Designing a minibinder against a clostridial RNA 2',3'-cyclic phosphodiesterase

How does a small protein hold on to a surface that is partly oily and partly charged? On this RNA 2',3'-cyclic phosphodiesterase from Clostridia, the site combines strands rich in nonpolar side chains with helical segments, and acids and bases lie among them. A binder must cover the nonpolar parts without stranding charges away from water. Every structure and binding effect described here is computed, not measured.

Target sequence: MRLFIGIKTGCEDYLAELQRRLSELGRGRLTERDNLHITLKFLGEVPPHRVKEICGAMAGVSGRPMSLKCLGVHVFNSKGIISCGVGGDTAALRALAAKLEAALETIGFPKENRPFRAHITLARDFRPNPGADVESIPFSGKAFSVKEMILFESAHVGGRLAYLPLYTQQLR

Starting binder, 75 residues: MDRIINLPGFQLRTRTVTDSDGNTYVLRALRLDDGEPFYTAVLVNRDPGRSRRPSRDARRQARQFYREAEREFRQ

Computed backbone of the complex, before any changes:
């Protein structure tokens, strides 16, 4: 099972408007509305018998509900990843991600080499039109609450990439 | 992607359904140990602009699946 742990924002209308404006400035593969999320930890290919211990690690992570904010459009990397930035209580989000990573390391999931960088992928393989500046797209921001983290399976259903909830851990 | 997993302390049921409006859903039921089952439904909507509210038929099929999974978990 291909697994990751993430957060749903509920800001899909706000994010879709950013994606619409982005599409005026270039071409790329837009993240499907239902797939918009923040990734906390990628787990890769996981045998089904390990799922229970992952859920146990998630249940052991202490963290409070937090208020975050969807921001504007950013070039995330040179490989054509365009993201929405994340604001609000980002210190609490970084702390949650660090605790989760530490708990999963104790059961054999390696830490990431790079620091946690909260983002919402809007597009992949994005190629801007000549002279376009995606980071100049106007935005108002959209606040959202985080009360849970979700263990997702990444799978194709009818030729479409889907992120299927497997387990939900409430924040305390 | 219909799936049945029965392992010590981990039971999973997955079913793909299509409702009368042509919307496709992935339904899941998970039970860890002897705890309460966790139920989900994910819409895989292929048509832009279609309503995202689940139809009556989709809710009926989900409820039927959850009852079936509940019976299977308690056996």
């Amino acid at each position: 099972m291909r697994l990751f742990i993430g957060i749903k924002t509920g800001c899909e209308d706000y994010l879709a408007e950013l994606q619409r404006r982005l599409s005026e400035l270039g071409r790329g593969r837009l993240t499907e509305r239902d797939n918009l999320h923040i990734t906390l930890k990628f787990l890769g290919e996981v045998p089904p018998h390990r799922v229970k211990e992952i859920c146990g690690a998630m249940a052991g992570v202490s963290g409070r509900p937090m208020s975050l904010k969807c921001l504007g459009v950013h070039v995330f990397n040179s490989k054509g990843i365009i993201s929405c930035g994340v604001g609000g209580d980002t210190a609490a989000l970084r702390a949650l991600a660090a605790k989760l990573e530490a708990a999963l390391e104790t059961i054999g999931f390696p830490k990431e080499n790079r620091p946690f960088r909260a983002h919402i992928t809007l597009a992949r393989d994005f190629r801007p039109n000549p002279g376009a500046d995606v980071e100049s797209i106007p935005f108002s921001g959209k606040a959202f609450s985080v009360k849970e983290m979700i263990l997702f399976e990444s799978a194709h259903v009818g030729g479409r990439l889907a992120y299927l909830p497997l387990y939900t851990q409430q924040l305390r | 992607m219909d799936r049945i997993i029965n392992l010590p302390g981990f039971q999973l049921r997955t079913r793909t359904v299509t409702d009368s409006d042509g919307n496709t859903y992935v339904l899941r039921a998970l039970r860890l140990d002897d705890g309460e089952p966790f139920y989900t439904a994910v819409l895989v909507n292929r048509d832009p602009g279609r309503s995202r509210r689940p139809s009556r038929d989709a809710r009926r099929q989900a409820r039927q699946f959850y009852r079936e999974a509940e019976r299977e978990f308690r056996q």

Each candidate is made from, and compared with, the incumbent, meaning the best design so far. All edits are in the binder.

Problem. F10, on binder strand 2, rests against target P48 and V51. If F10->T were the only difference from the incumbent, would predicted binding remain the same?

Solution. No, it would fall sharply, and no reliable pose emerges. In this setting, the small, polar threonine may leave too little nonpolar cover on the target's helix. The edit is dropped.

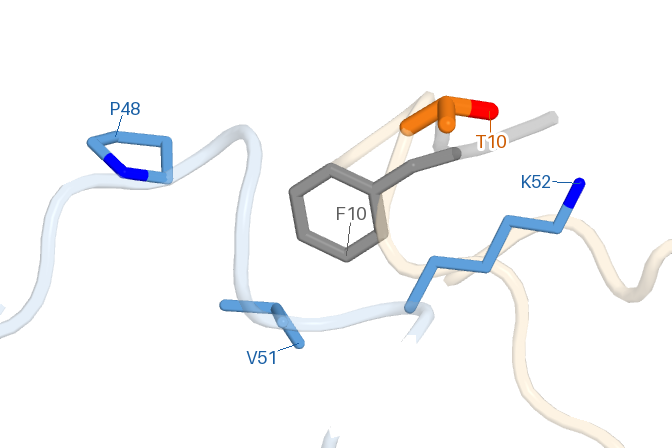
F10->T, overlaid on the earlier pose near target P48, V51 and K52, with the old side chain gray, the new one orange and target residues blue. Each close-up shows one of several predicted models, with close polar atoms joined by dashes; the discussion ignores those that don't recur across predictions.

Problem. Binder M1 touches target A155, V157 and L164, and V26 shares the latter two. R28 pairs with target E153 and lies against L164, while R46 makes a backbone hydrogen bond with target R160. Does M1->H + V26->I + R28->T + R46->D weaken or strengthen the modelled association?

Solution. It weakens it, so the incumbent stays. I26 keeps its partners and D46 forms a salt bridge with target R160, but H1 loses its hold and T28 only grazes the target. Those losses may outweigh the gain, though no single edit can be blamed.

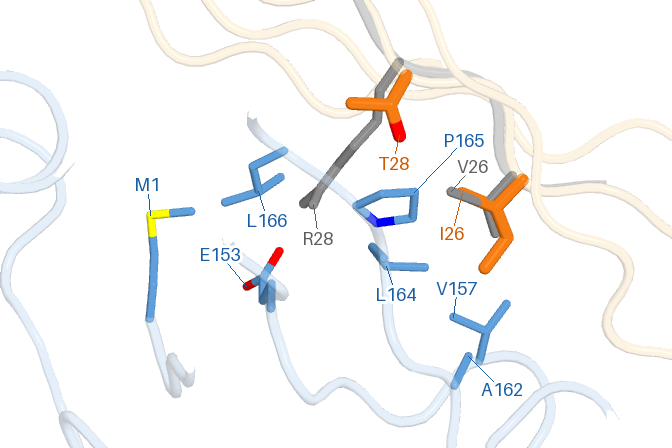
R28->T and V26->I beside target E153, V157, L164, P165 and L166.

Problem. Binder F10 covers target P48 and V51, while L43, on strand 4, just brushes target D34. Would F10->I + L43->F hurt how the binder is predicted to stick?

Solution. No, there is likely no real effect, and neither edit is kept. I10 meets target H49, V51 and K52, and F43 remains peripheral. A branched hydrocarbon can apparently stand in for the ring here.

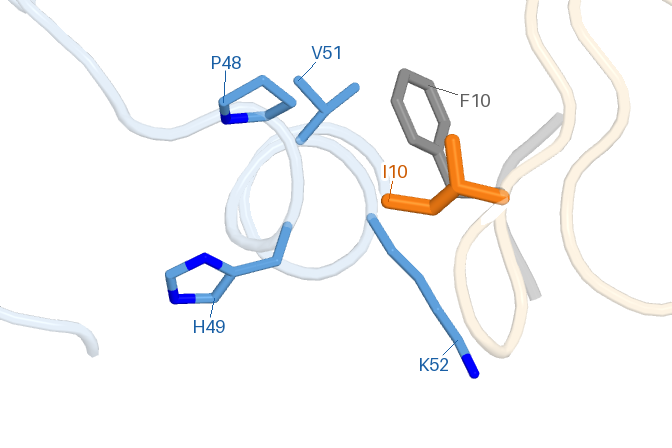
F10->I among target P48, H49, V51 and K52.

Problem. On binder strand 4, V44 sits against target V157 and A162, and N45 skims target R160. What is the computed verdict on V44->W + N45->D?

Solution. Detrimental, so both are discarded. W44 keeps the old partners, adds target D34, R160 and L161, and hydrogen-bonds to the V157 backbone. D45 hardly engages. The ring may crowd the site, or the new acid may be repelled by D34; more contact is not necessarily a better fit.

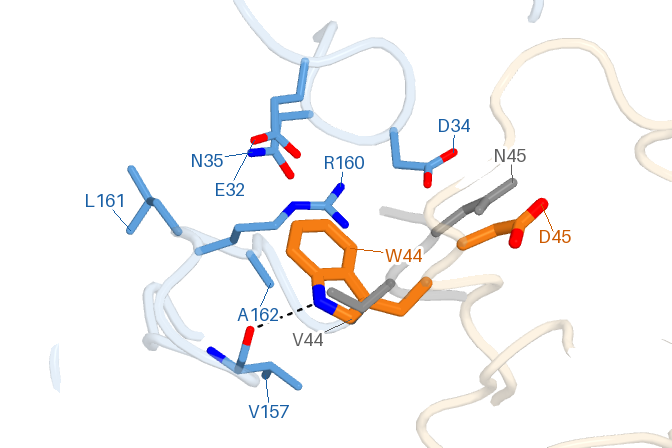
V44->W and N45->D near target D34, V157, R160, L161 and A162.

Problem. Binder R3 forms a salt bridge with target E153. L7 touches target P48 and H49, F10 touches P48 and V51, and T40 grazes P165. Will R3->M + L7->V + F10->L + T40->E give stronger predicted engagement?

Solution. No, weaker, and the incumbent stands. V7 keeps its partners, L10 retains only target V51, and E40 stays marginal. M3 disengages and binder R28 also releases target E153. Leaving that acid unpaired is one plausible cost.

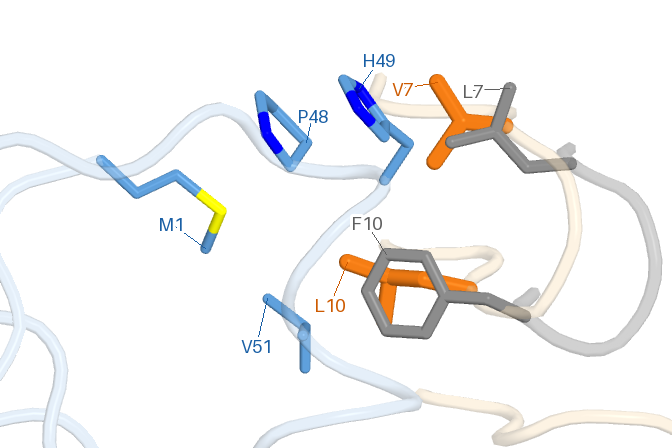
F10->L and L7->V beside target M1, P48, H49 and V51.

Problem. Binder M1 lies on the nonpolar patch of target A155, V157 and L164. With M1->S as the only difference, would computed binding remain the same?

Solution. No, it would decrease, so methionine stays. S1 makes no lasting contact. This lone edit suggests that the patch rewards a long, oily side chain, which serine cannot supply.

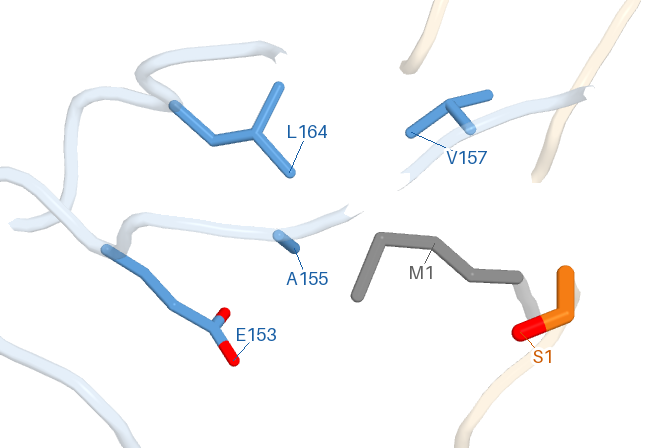
M1->S near target E153, A155, V157 and L164.

Problem. Binder R3 pairs with target E153, L7 touches P48 and H49, and F38 spans L166, Y167 and T168. Binder R52 pairs with target D34, close to the like-charged R33. Does R3->V + L7->A + F38->L + R52->N weaken or strengthen the predicted association?

Solution. It weakens it and is set aside. A7 still reaches its partners, but V3, L38 and N52 all disengage. Giving up charge pairs and aromatic cover together probably explains the decline.

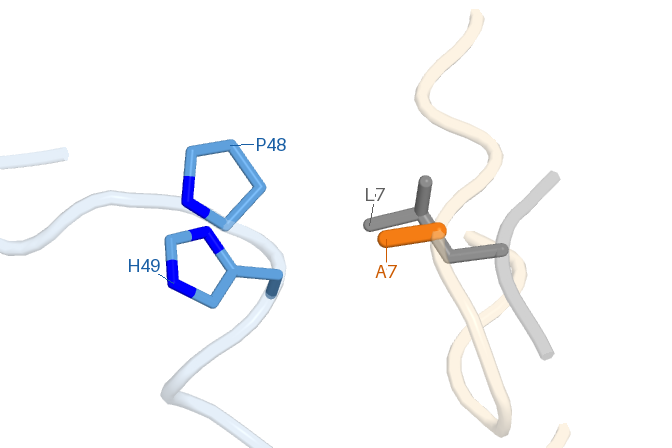
L7->A next to target P48 and H49.

Problem. I5, on binder strand 1, leans on target P48. Would I5->L hurt modelled binding?

Solution. No, it makes little difference, and I5 remains. L5 touches the same proline, suggesting that the position of the branch matters little.

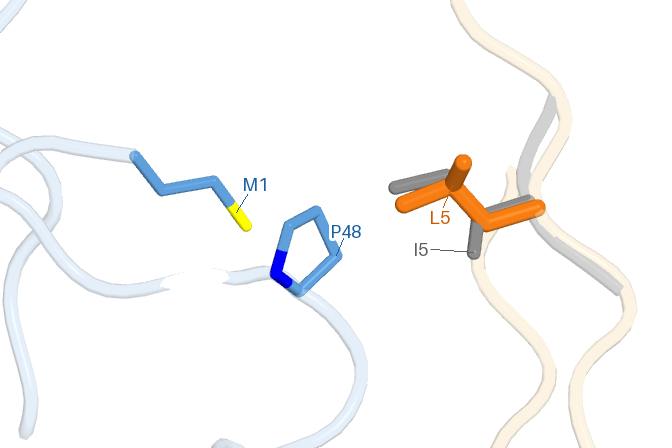
I5->L with target M1 and P48.

Problem. R28, on binder strand 3, pairs with target E153 and lies against L164. What is the predicted verdict on R28->T alone?

Solution. Beneficial, and it becomes the incumbent. T28 only brushes target P165 and L166, while binder T40 gains a hydrogen bond to the P165 backbone. Threonine suits strands and may relieve crowding while binder R3 still serves target E153. That hydrogen bond also appears in unsuccessful candidates, so it is not a full explanation.

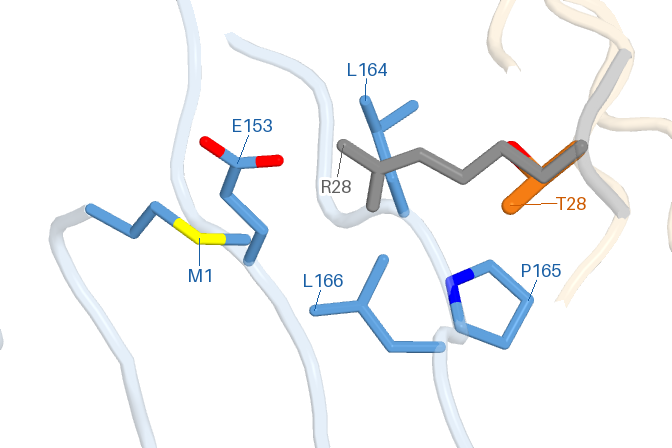
R28->T near target E153, L164, P165 and L166.

Problem. In the binder's loops, D33 forms a salt bridge with target K52, and R52 lies against the like-charged target R33. Will D33->W + R52->L give stronger computed engagement?

Solution. No, weaker, so neither is adopted. W33 lies along the target lysine without offsetting its charge, and L52 loses touch. The forfeited salt bridge may cost more than any relief from repulsion.

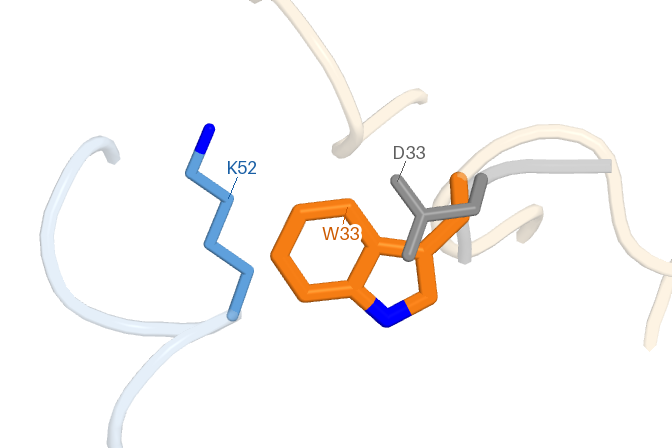
D33->W beside target K52.

Problem. Binder L7 touches target P48 and H49, while Y66, in the binder's helix, has no steady contact. If L7->V + Y66->F were the only difference, would predicted binding remain the same?

Solution. No, it would increase, and both carry forward. V7 keeps the same partners and F66 stays off the interface. Binder F10 picks up target M1 and binder V42 regains target L164, but other contacts lapse, leaving the gain unexplained.

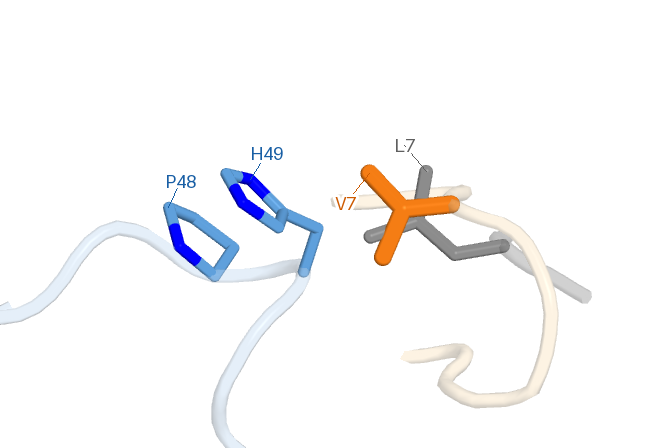
L7->V against target P48 and H49.

Problem. Binder R3 pairs with target E153, L12 grazes target M1 and L166, T40 touches target P165, and R71 is off the interface. Does R3->I + L12->M + T40->Y + R71->D weaken or strengthen the modelled association?

Solution. It weakens it, and the incumbent holds. M12 settles on target L166 and Y40 hydrogen-bonds to the P165 backbone, but I3 and D71 make no steady contact. Losing the partner of target E153 is again a suspect.

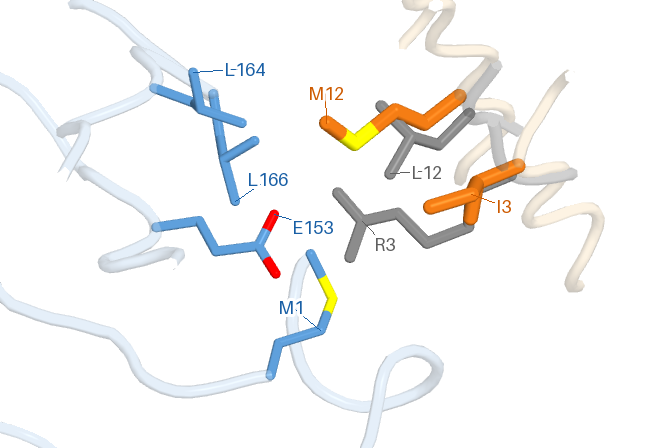
L12->M and R3->I near target M1, E153, L164 and L166.

Problem. G9, in a binder loop, skims target K52, and Q11, on strand 2, has no stable contact. Would G9->D + Q11->R hurt predicted binding?

Solution. Yes, badly, and both are rejected. D9 gains a salt bridge with target K52 and R11 stays unengaged, while binder M1 loses target A155 and binder V44 loses target V157. Perhaps the loop needs a backbone shape that glycine adopts most easily.

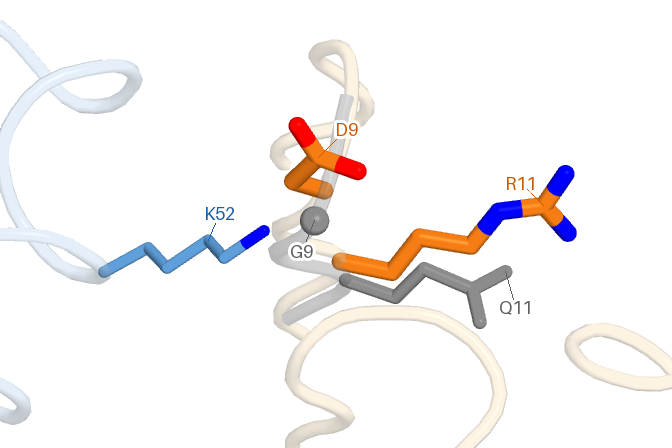
G9->D and Q11->R with target K52.

Problem. Binder V7 touches target P48 and H49, and F10 touches target M1, P48 and V51. G35 is off the interface, and V42 rests on target L164. What is the computed verdict on V7->L + F10->T + G35->R + V42->T?

Solution. Beneficial, making this the new incumbent. L7 keeps its partners, T10 makes only glancing contact, and R35 has no steady partner. T42 reaches target L164 and P165, while binder F38 regains target Y167 and T40 its backbone hydrogen bond. A better-seated strand 4 may compensate for the missing ring, though no edit is isolated. The harm from F10->T evidently depends on its surroundings.

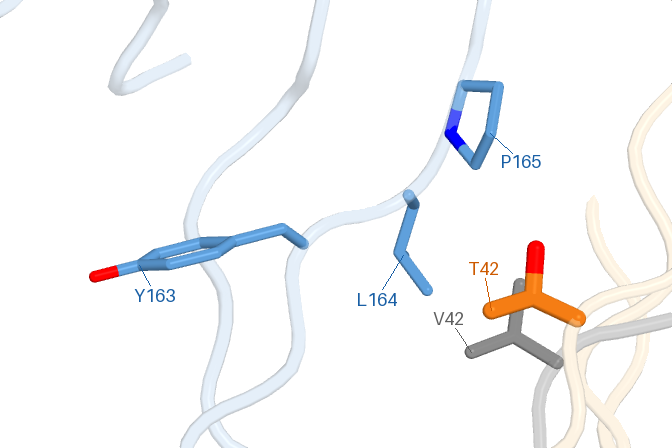
V42->T beside target Y163, L164 and P165.

Problem. Binder L12 grazes target M1 and L166, and T28 grazes target P165 and L166. L32 touches target K52, C55 and Y167, while F38 spans target L166 through T168. Will L12->F + T28->S + L32->F + F38->I give stronger predicted engagement?

Solution. No, far weaker, so the incumbent stays. F12 gains a hold on target L166 and S28 remains marginal, but F32 loses Y167 and I38 keeps only Y167. Rearranging the bulk probably spoils the fit around that tyrosine.

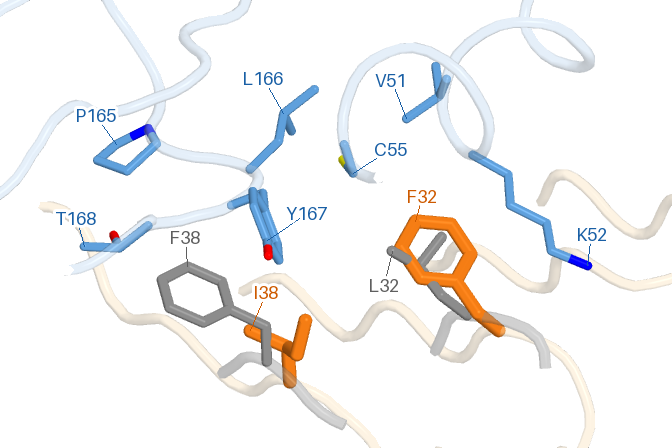
L32->F and F38->I around target K52, C55, L166, Y167 and T168.

The best design overall carries F10->T + R28->T + G35->R + V42->T + Y66->F, with leucine restored at position 7. It has a confidently modelled interface and is predicted to bind far better than the start.

Final sequence: MDRIINLPGTQLRTRTVTDSDGNTYVLTALRLDDREPFYTATLVNRDPGRSRRPSRDARRQARQFFREAEREFRQ

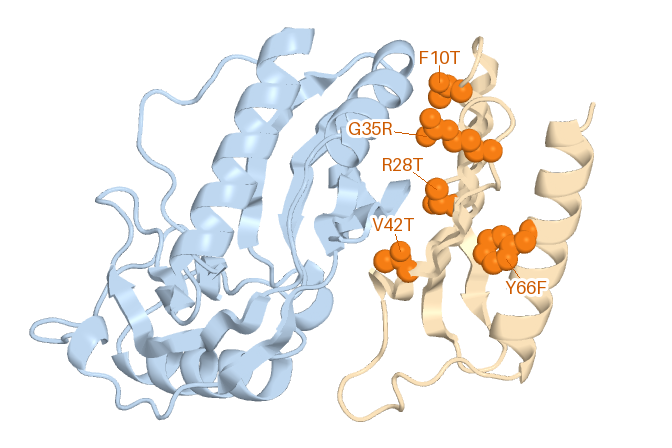
The final complex, with the target pale blue, the binder pale orange and side chains that differ from the start as orange spheres.

What does this target want? The predictions favor nonpolar cover on its strands: binder M1 at target A155, V26 and V44 around target V157, and L32 and aromatic F38 around target Y167. Compact threonines suit binder positions 28, 40 and 42, near target P165. At target P48, they favor aliphatic side chains, isoleucine or leucine at binder position 5 and leucine or valine at 7. Position 10 depends on context.

The predictions also favor keeping binder R3 with target E153, binder D33 with target K52, binder R52 with target D34, and glycine at binder position 9, although that evidence comes from combined edits. They discourage serine at binder position 1 and, less certainly, tryptophan at 33 or 44 and aliphatic replacements for F38. An extra salt bridge or a larger footprint is no guarantee of better predicted binding.